Side-chain preferences of a nanobody modelled against a bleomycin resistance protein

The target is a bleomycin resistance protein from Pseudomonadota: MHLGKVTPILRIFDEAKALEFYVDFLGFKVDWQHRFEANFPLYLQVSLGDCVLHLSEHHGDASPGSAVRIQAQGVDAYQQQLLAKDYRYAKPGVEATPWGSREMSIGDPFGNRLVFVEEGEG

The starting binder is a nanobody (VHH): EVQLVESGGGLVQPGRSLTLSCAASGFSISNFFLGWYRQAPGKQRELVAAISFFSADYADSVKGRFTISRDNAKNSIYLQMNSLRPEDTALYYCAAFLPDRPGLEYWGQGTQVTVSS

Structure prediction before any mutation:
Amino acid sequence: MHLGKVTPILRIFDEAKALEFYVDFLGFKVDWQHRFEANFPLYLQVSLGDCVLHLSEHHGDASPGSAVRIQAQGVDAYQQQLLAKDYRYAKPGVEATPWGSREMSIGDPFGNRLVFVEEGEG
Amino acid sequence: EVQLVESGGGLVQPGRSLTLSCAASGFSISNFFLGWYRQAPGKQRELVAAISFFSADYADSVKGRFTISRDNAKNSIYLQMNSLRPEDTALYYCAAFLPDRPGLEYWGQGTQVTVSS
């Protein structure tokens, strides 16, 4: 048996704030979105490179406060790009871990955490 | 061939219950978002109940009385309708939406529910 990539489902509560954070700030693109009818909960897919996330306003699809660790390359450059955008609610930093990775932790507006992890070469 | 086929409609007295079923064939419902819609004569079609992968949502007019469910193993969608009222009289449709293919949607032909004395 071979398992492939994971698509996390993250709980969101507001379309405009989700797009501001994931698209405008983080640089993800919206691949598709769905509502059963106007004023019903949104469900969408966003992606950046090979990272694919689902974001759901449906109360049963995910609990708020989830965290995901995302393998990344170029974390320091990405952190500089994010700081240059001057997003009001997040000023992310990069930390070196004792085991040799560089990690950037960012909270979204809904209590979810994204940790971008660049492994060392060693 | 892709089909959604509703059943379980009929004439019932107010306050009674009905269960609608929707059998899917030609595709698996597992990756689809599913809904029950209804259309009364002279009115626009309206969403009654929706179910994503794990969450159900309802129109205010039926909340607390209707329950949507899915059985992926039986490839079927259900609507339990309790405490039926004359205003629930409508043609009821099931629908399946593939969320990553906007515009790809399958609809049943509907089953009539009539709530009358």

Residues are numbered sequentially along each chain, not by an antibody scheme. All structures and outcomes here are computed rather than measured, and real binding may differ.

The site combines the target's strand residues W32, H34 and Y43 with loop residues including F36, E37, F40, H58, G60 and D61. Target F36 is surrounded by binder F33, L47, A50 and F97. The binder's CDR2 forms hydrogen bonds to target H58, G60 and D61, while CDR3 rests on target W32 and H34. Each design is made from, and compared with, the best design so far.

1. The binder is changed by F54→H in CDR2 and D100→I in CDR3, and binding is predicted to suffer. Beforehand, F54 lies against target D61 and hydrogen-bonds to it through the backbone, while D100 rests on target W32. The variant cannot be placed reliably, so its contacts offer no explanation.

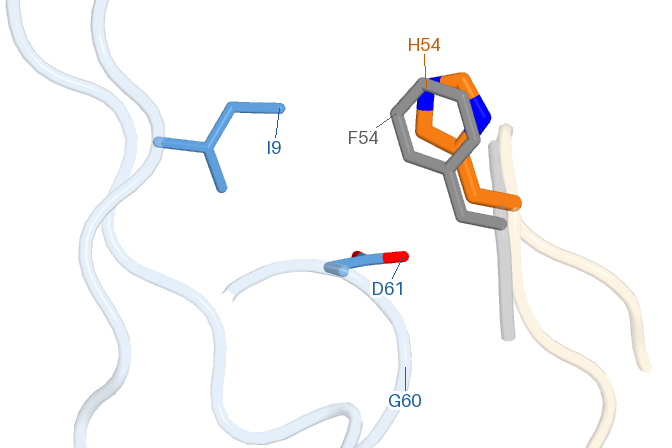
Binder F54→H, with the old side chain in gray, the new one in orange and target I9, G60 and D61 in blue. These views use one predicted model apiece and draw its polar contacts as dashes; a bond that most other predictions lack is treated as absent in the text.

2. When A50→K and S52→R are put into CDR2, predicted affinity falls sharply. A50 originally sits against target F36, and S52 touches target H58 and hydrogen-bonds to target D61. No dependable complex emerges, perhaps because long, charged side chains cannot fit where these small ones lie.

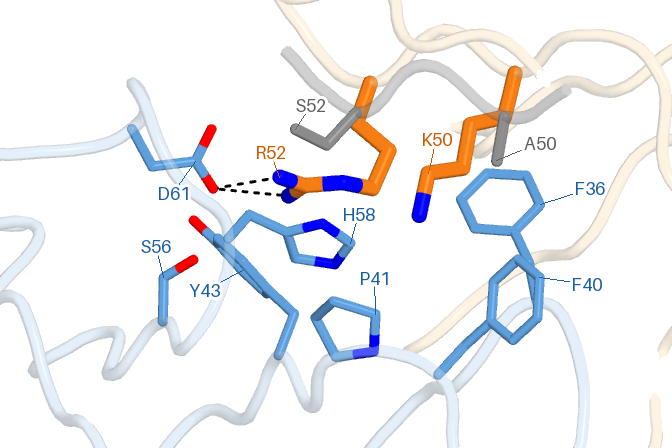
Binder A50→K and S52→R among target F36, F40, H58 and D61.

3. By the model's reckoning, the A50→D variant is a far weaker binder than the starting design. Its placement is uncertain, but this single mutation shows that position 50 matters in itself. A carboxylate is probably costly to bury against the ring of target F36, where alanine offers a nonpolar methyl group.

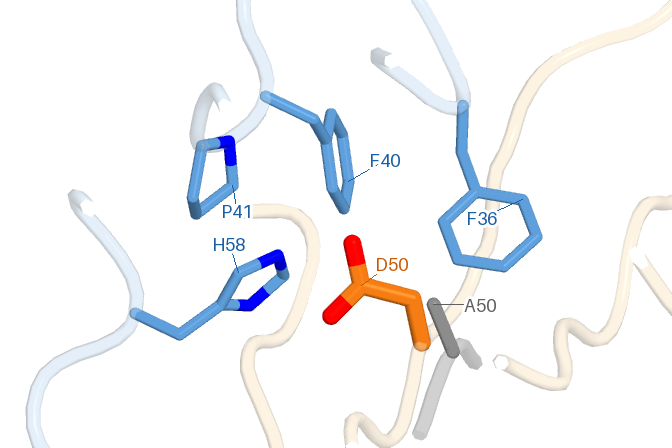
Binder A50→D with target F36, F40, P41 and H58.

4. With F33→V in CDR1 and D100→L in CDR3, the binder is expected to hold the target much less firmly. F33 spans target H34, F36 and Y43, a cluster of rings that valine is probably too short to cover. No trustworthy arrangement is found, and the mutation beside target W32 may also contribute.

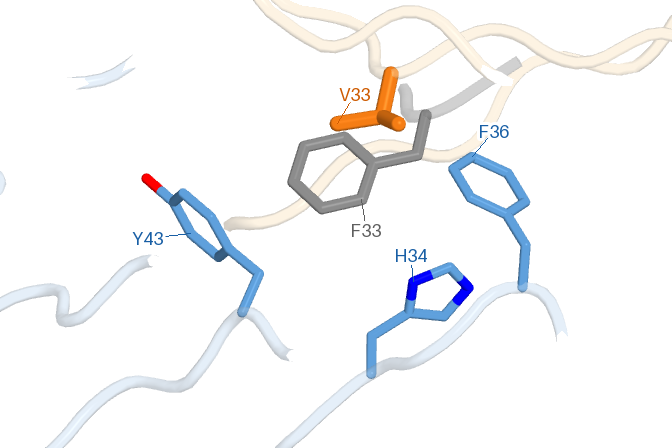
Binder F33→V beside target H34, F36 and Y43.

5. The binder is changed by F33→L alone, and what follows is a large predicted loss of binding. Leucine remains hydrophobic, yet the variant has no convincing position on the target. This suggests that target H34, F36 and Y43 call for the breadth and flat face of an aromatic ring.

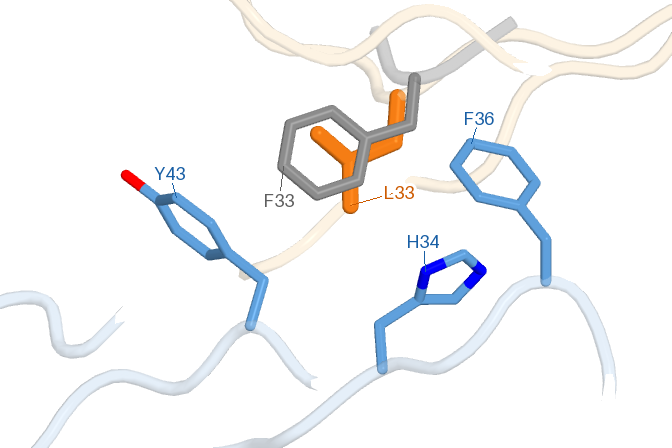
Binder F33→L beside target H34, F36 and Y43.

6. When F33→P and A50→K are introduced together, computed affinity drops steeply. Both replace binder residues that touch target F36, and the resulting complex is unresolved. Loss of the aromatic ring, proline's backbone constraint and a buried lysine charge are all plausible causes.

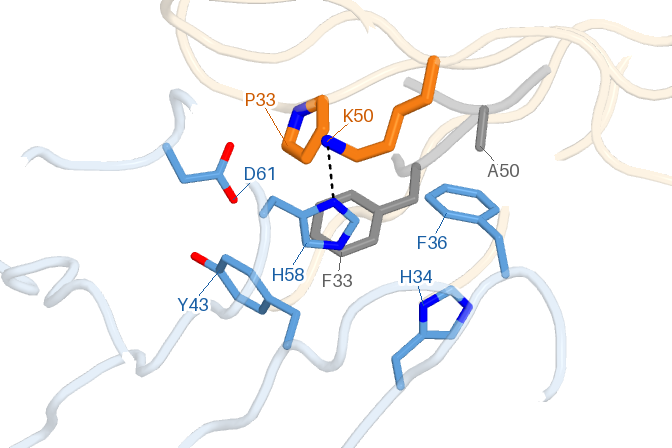
Binder F33→P and A50→K with target H34, F36, Y43, H58 and D61.

7. In the model, the variant with I51→Y and F53→W in CDR2 is a stronger binder than the starting design. Position 51 only grazes target F36, before and after. W53 keeps the packing of F53 against target Y43 and adds a hydrogen bond to it, as an indole NH can. It also gains packing and a backbone hydrogen bond with target D61, although binder S55 and D57 lose packing on target H58 and P41, respectively. The contacts point to position 53, but neither mutation is tested alone. Both are carried forward.

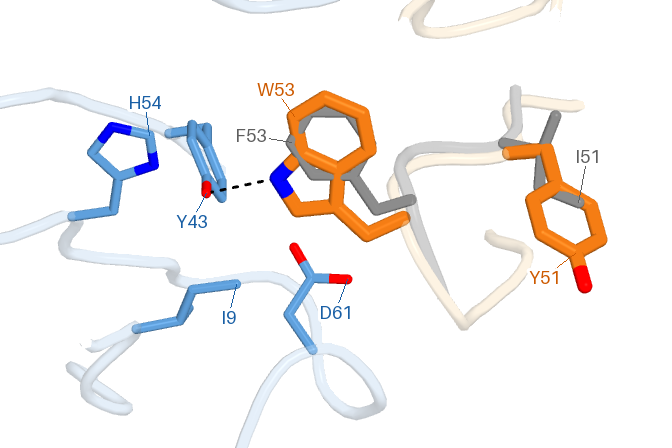
Binder I51→Y and F53→W with target I9, Y43, H54 and D61.

8. With L34→N in CDR1 and S55→K in CDR2, the binder is predicted to hold the target less firmly. Position 34 stays marginal to target F36. S55 touches target H59 and G60 and hydrogen-bonds to the G60 backbone, whereas lysine retains only the G60 packing. Binder D57 also loses its hydrogen bond to target H58. These losses may outweigh new packing of binder A50 on target F40 and binder P99 on target H34.

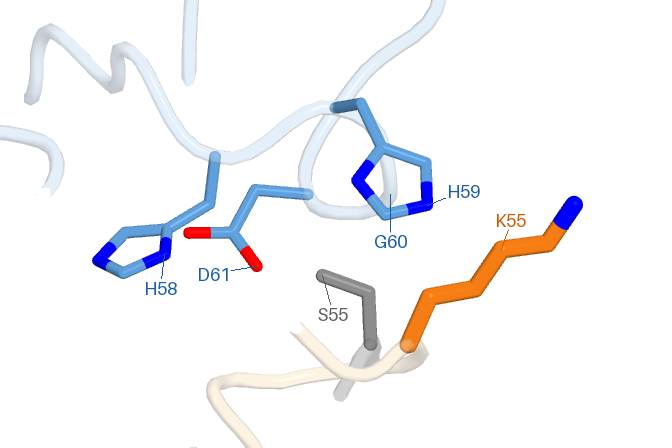
Binder S55→K near target H58, H59, G60 and D61.

9. The binder is changed by F33→S in CDR1 and A59→S in CDR2, and modelled binding is severely impaired. A59 has little contact with target F40, whereas F33 meets three target rings. No reliable structure separates the effects, but design 5 makes the loss of F33 the likelier cause.

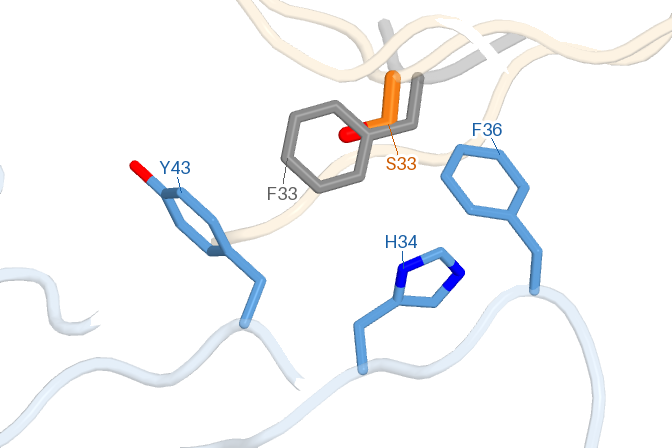
Binder F33→S beside target H34, F36 and Y43.

10. When G35→V in CDR1 and Y58→W in CDR2 are put into the binder, expected affinity falls greatly. The original residues only brush target F36 and F40, respectively, and the variant's placement is unclear, so contacts do not explain the loss. Either larger side chain might crowd its neighbours.

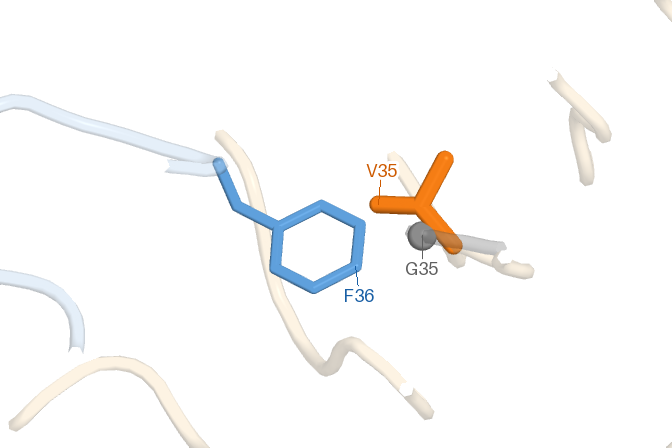
Binder G35→V near target F36.

11. By the model's reckoning, the variant with G35→Y and S52→E is a much weaker binder than the best design so far. No credible complex is obtained. Glutamate may be repelled by target D61, to which S52 hydrogen-bonds, and tyrosine may find no room where glycine lies close to target F36.

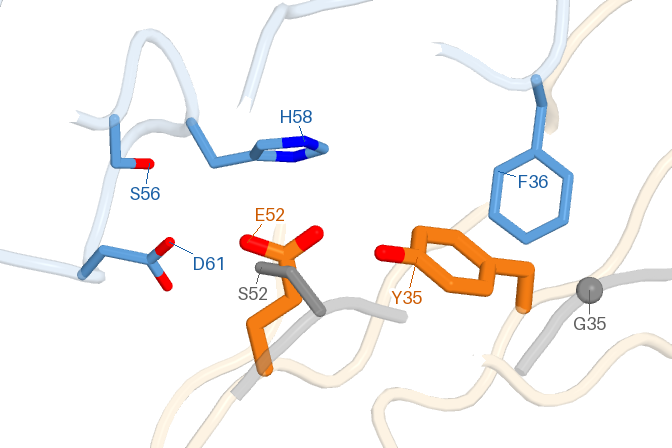
Binder G35→Y and S52→E with target F36, S56, H58 and D61.

12. With S52→T, the binder is predicted to hold the target more firmly. Threonine preserves the contact with target H58 and the hydrogen bond to target D61, and also reaches target F36. Its extra methyl group plausibly fills a small gap while the hydroxyl keeps its role. Nearby, binder S55 and D57 gain packing on target H58, and S55 gains a backbone hydrogen bond to target D61 as binder W53 loses its contacts there. The mutation is retained.

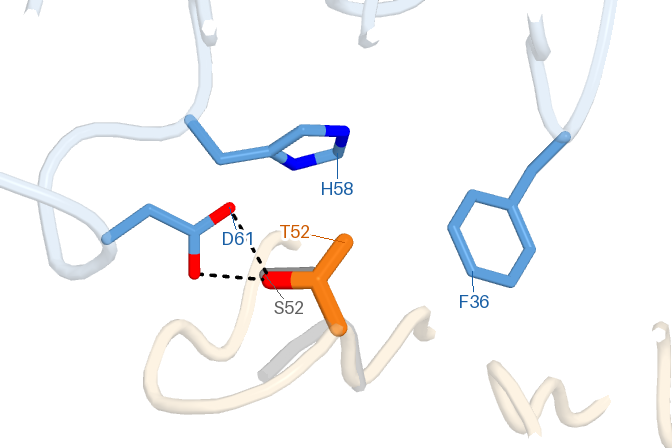
Binder S52→T among target F36, H58 and D61.

13. The binder is changed by G35→L and Y51→R, and the computed result is a major loss of binding. Both original residues make only glancing contact with target F36, and the variant cannot be positioned with confidence. As in designs 10 and 11, bulk at position 35 is suspect, though the accompanying mutation prevents firm attribution.

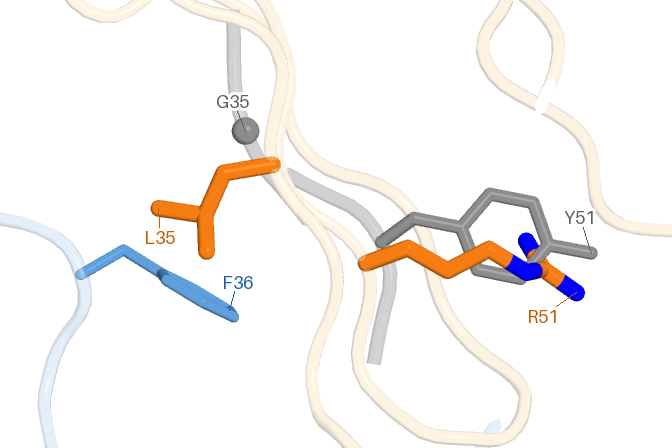
Binder G35→L and Y51→R near target F36.

14. When D100→S and P102→A are put into CDR3, predicted affinity rises. Both positions loosen their contact with target W32: S100 only skims it, and A102 has no persistent target partner. Between them, however, binder R101 gains a salt bridge to target D31 and a hydrogen bond to its backbone. Removing a neighbouring negative charge, a rigid proline or both may free the arginine. Binder S55 gives up its backbone bond to target D61, and binder D57 its packing on target H58. Both mutations are kept.

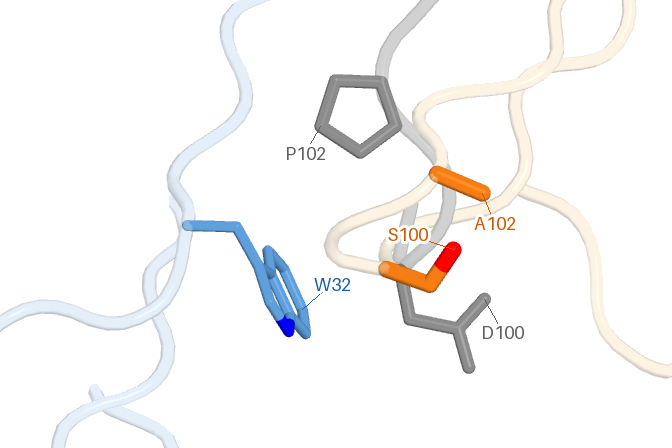
Binder D100→S and P102→A near target W32.

15. In the model, the variant with F54→Y and S100→Y is a far weaker binder than the best design so far. Y54 scarcely meets target G60 and D61, losing the packing and backbone hydrogen bond that F54 makes with D61. Y100 settles against target W32, but binder R101 loses its bond to the backbone of target D31. Either disturbance could account for the decline.

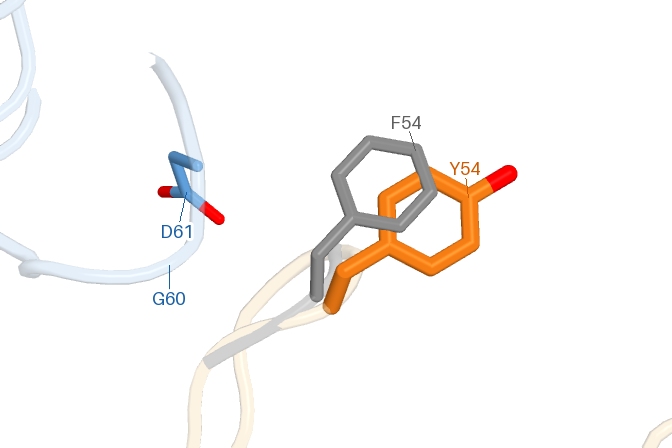
Binder F54→Y near target G60 and D61.

16. With Y51→I and W53→Y, the binder is expected to hold the target about as firmly. Position 51 remains peripheral to target F36. Y53 still lies against target Y43 but lacks the hydrogen bonds to target Y43 and D61 that W53 makes in design 14. Binder S55 regains a backbone bond to target D61, while binder R101 loses its bond to the backbone of target D31. Neither Y51 nor the tryptophan's hydrogen bonds therefore seem essential. The mutations are not carried forward.

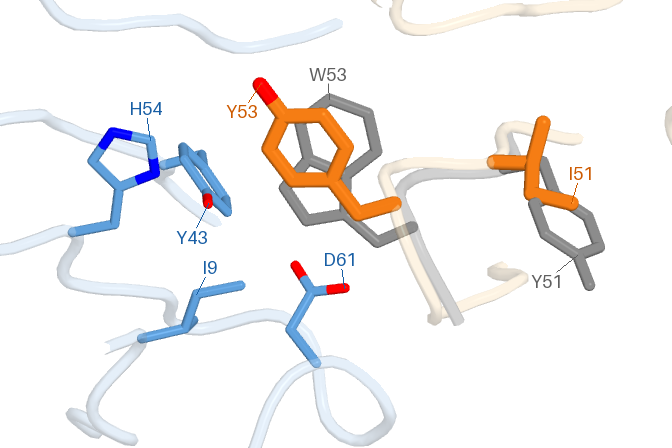
Binder Y51→I and W53→Y with target I9, Y43, H54 and D61.

The best design overall is design 14, which carries I51→Y, S52→T, F53→W, D100→S and P102→A. It is predicted to bind far better than the starting design, with moderate confidence in the modelled interface.

Its sequence is: EVQLVESGGGLVQPGRSLTLSCAASGFSISNFFLGWYRQAPGKQRELVAAYTWFSADYADSVKGRFTISRDNAKNSIYLQMNSLRPEDTALYYCAAFLPSRAGLEYWGQGTQVTVSS

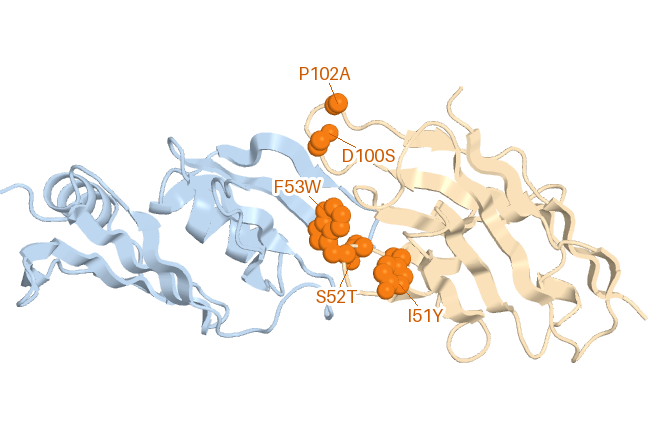
The final complex, with the target in pale blue, the binder in pale orange and side chains that differ from the start as orange spheres.

The predictions favor a close, nonpolar fit around target F36. Binder F33 supplies a ring that leucine cannot replace, and position 50 suits a small, uncharged side chain. Glycine appears safest at binder position 35, although it is never changed alone. Binder Y37, L47, F97 and P99 complete this face, but alternatives to them are untested.

Along the target loop from H58 to D61, the predictions favor short hydroxyl side chains, threonine at binder position 52 and probably serine at 55, alongside binder F54 and D57. Target Y43 accommodates tryptophan or tyrosine at binder position 53, and in CDR3 the pairing of R101 with target D31 appears more useful than extra packing on target W32. The changes to avoid are loss of the ring at binder position 33 and charge at 50 and, on the weaker evidence of paired mutations, bulk at 35, long charged side chains at 52 or 55, and more polar rings at 54.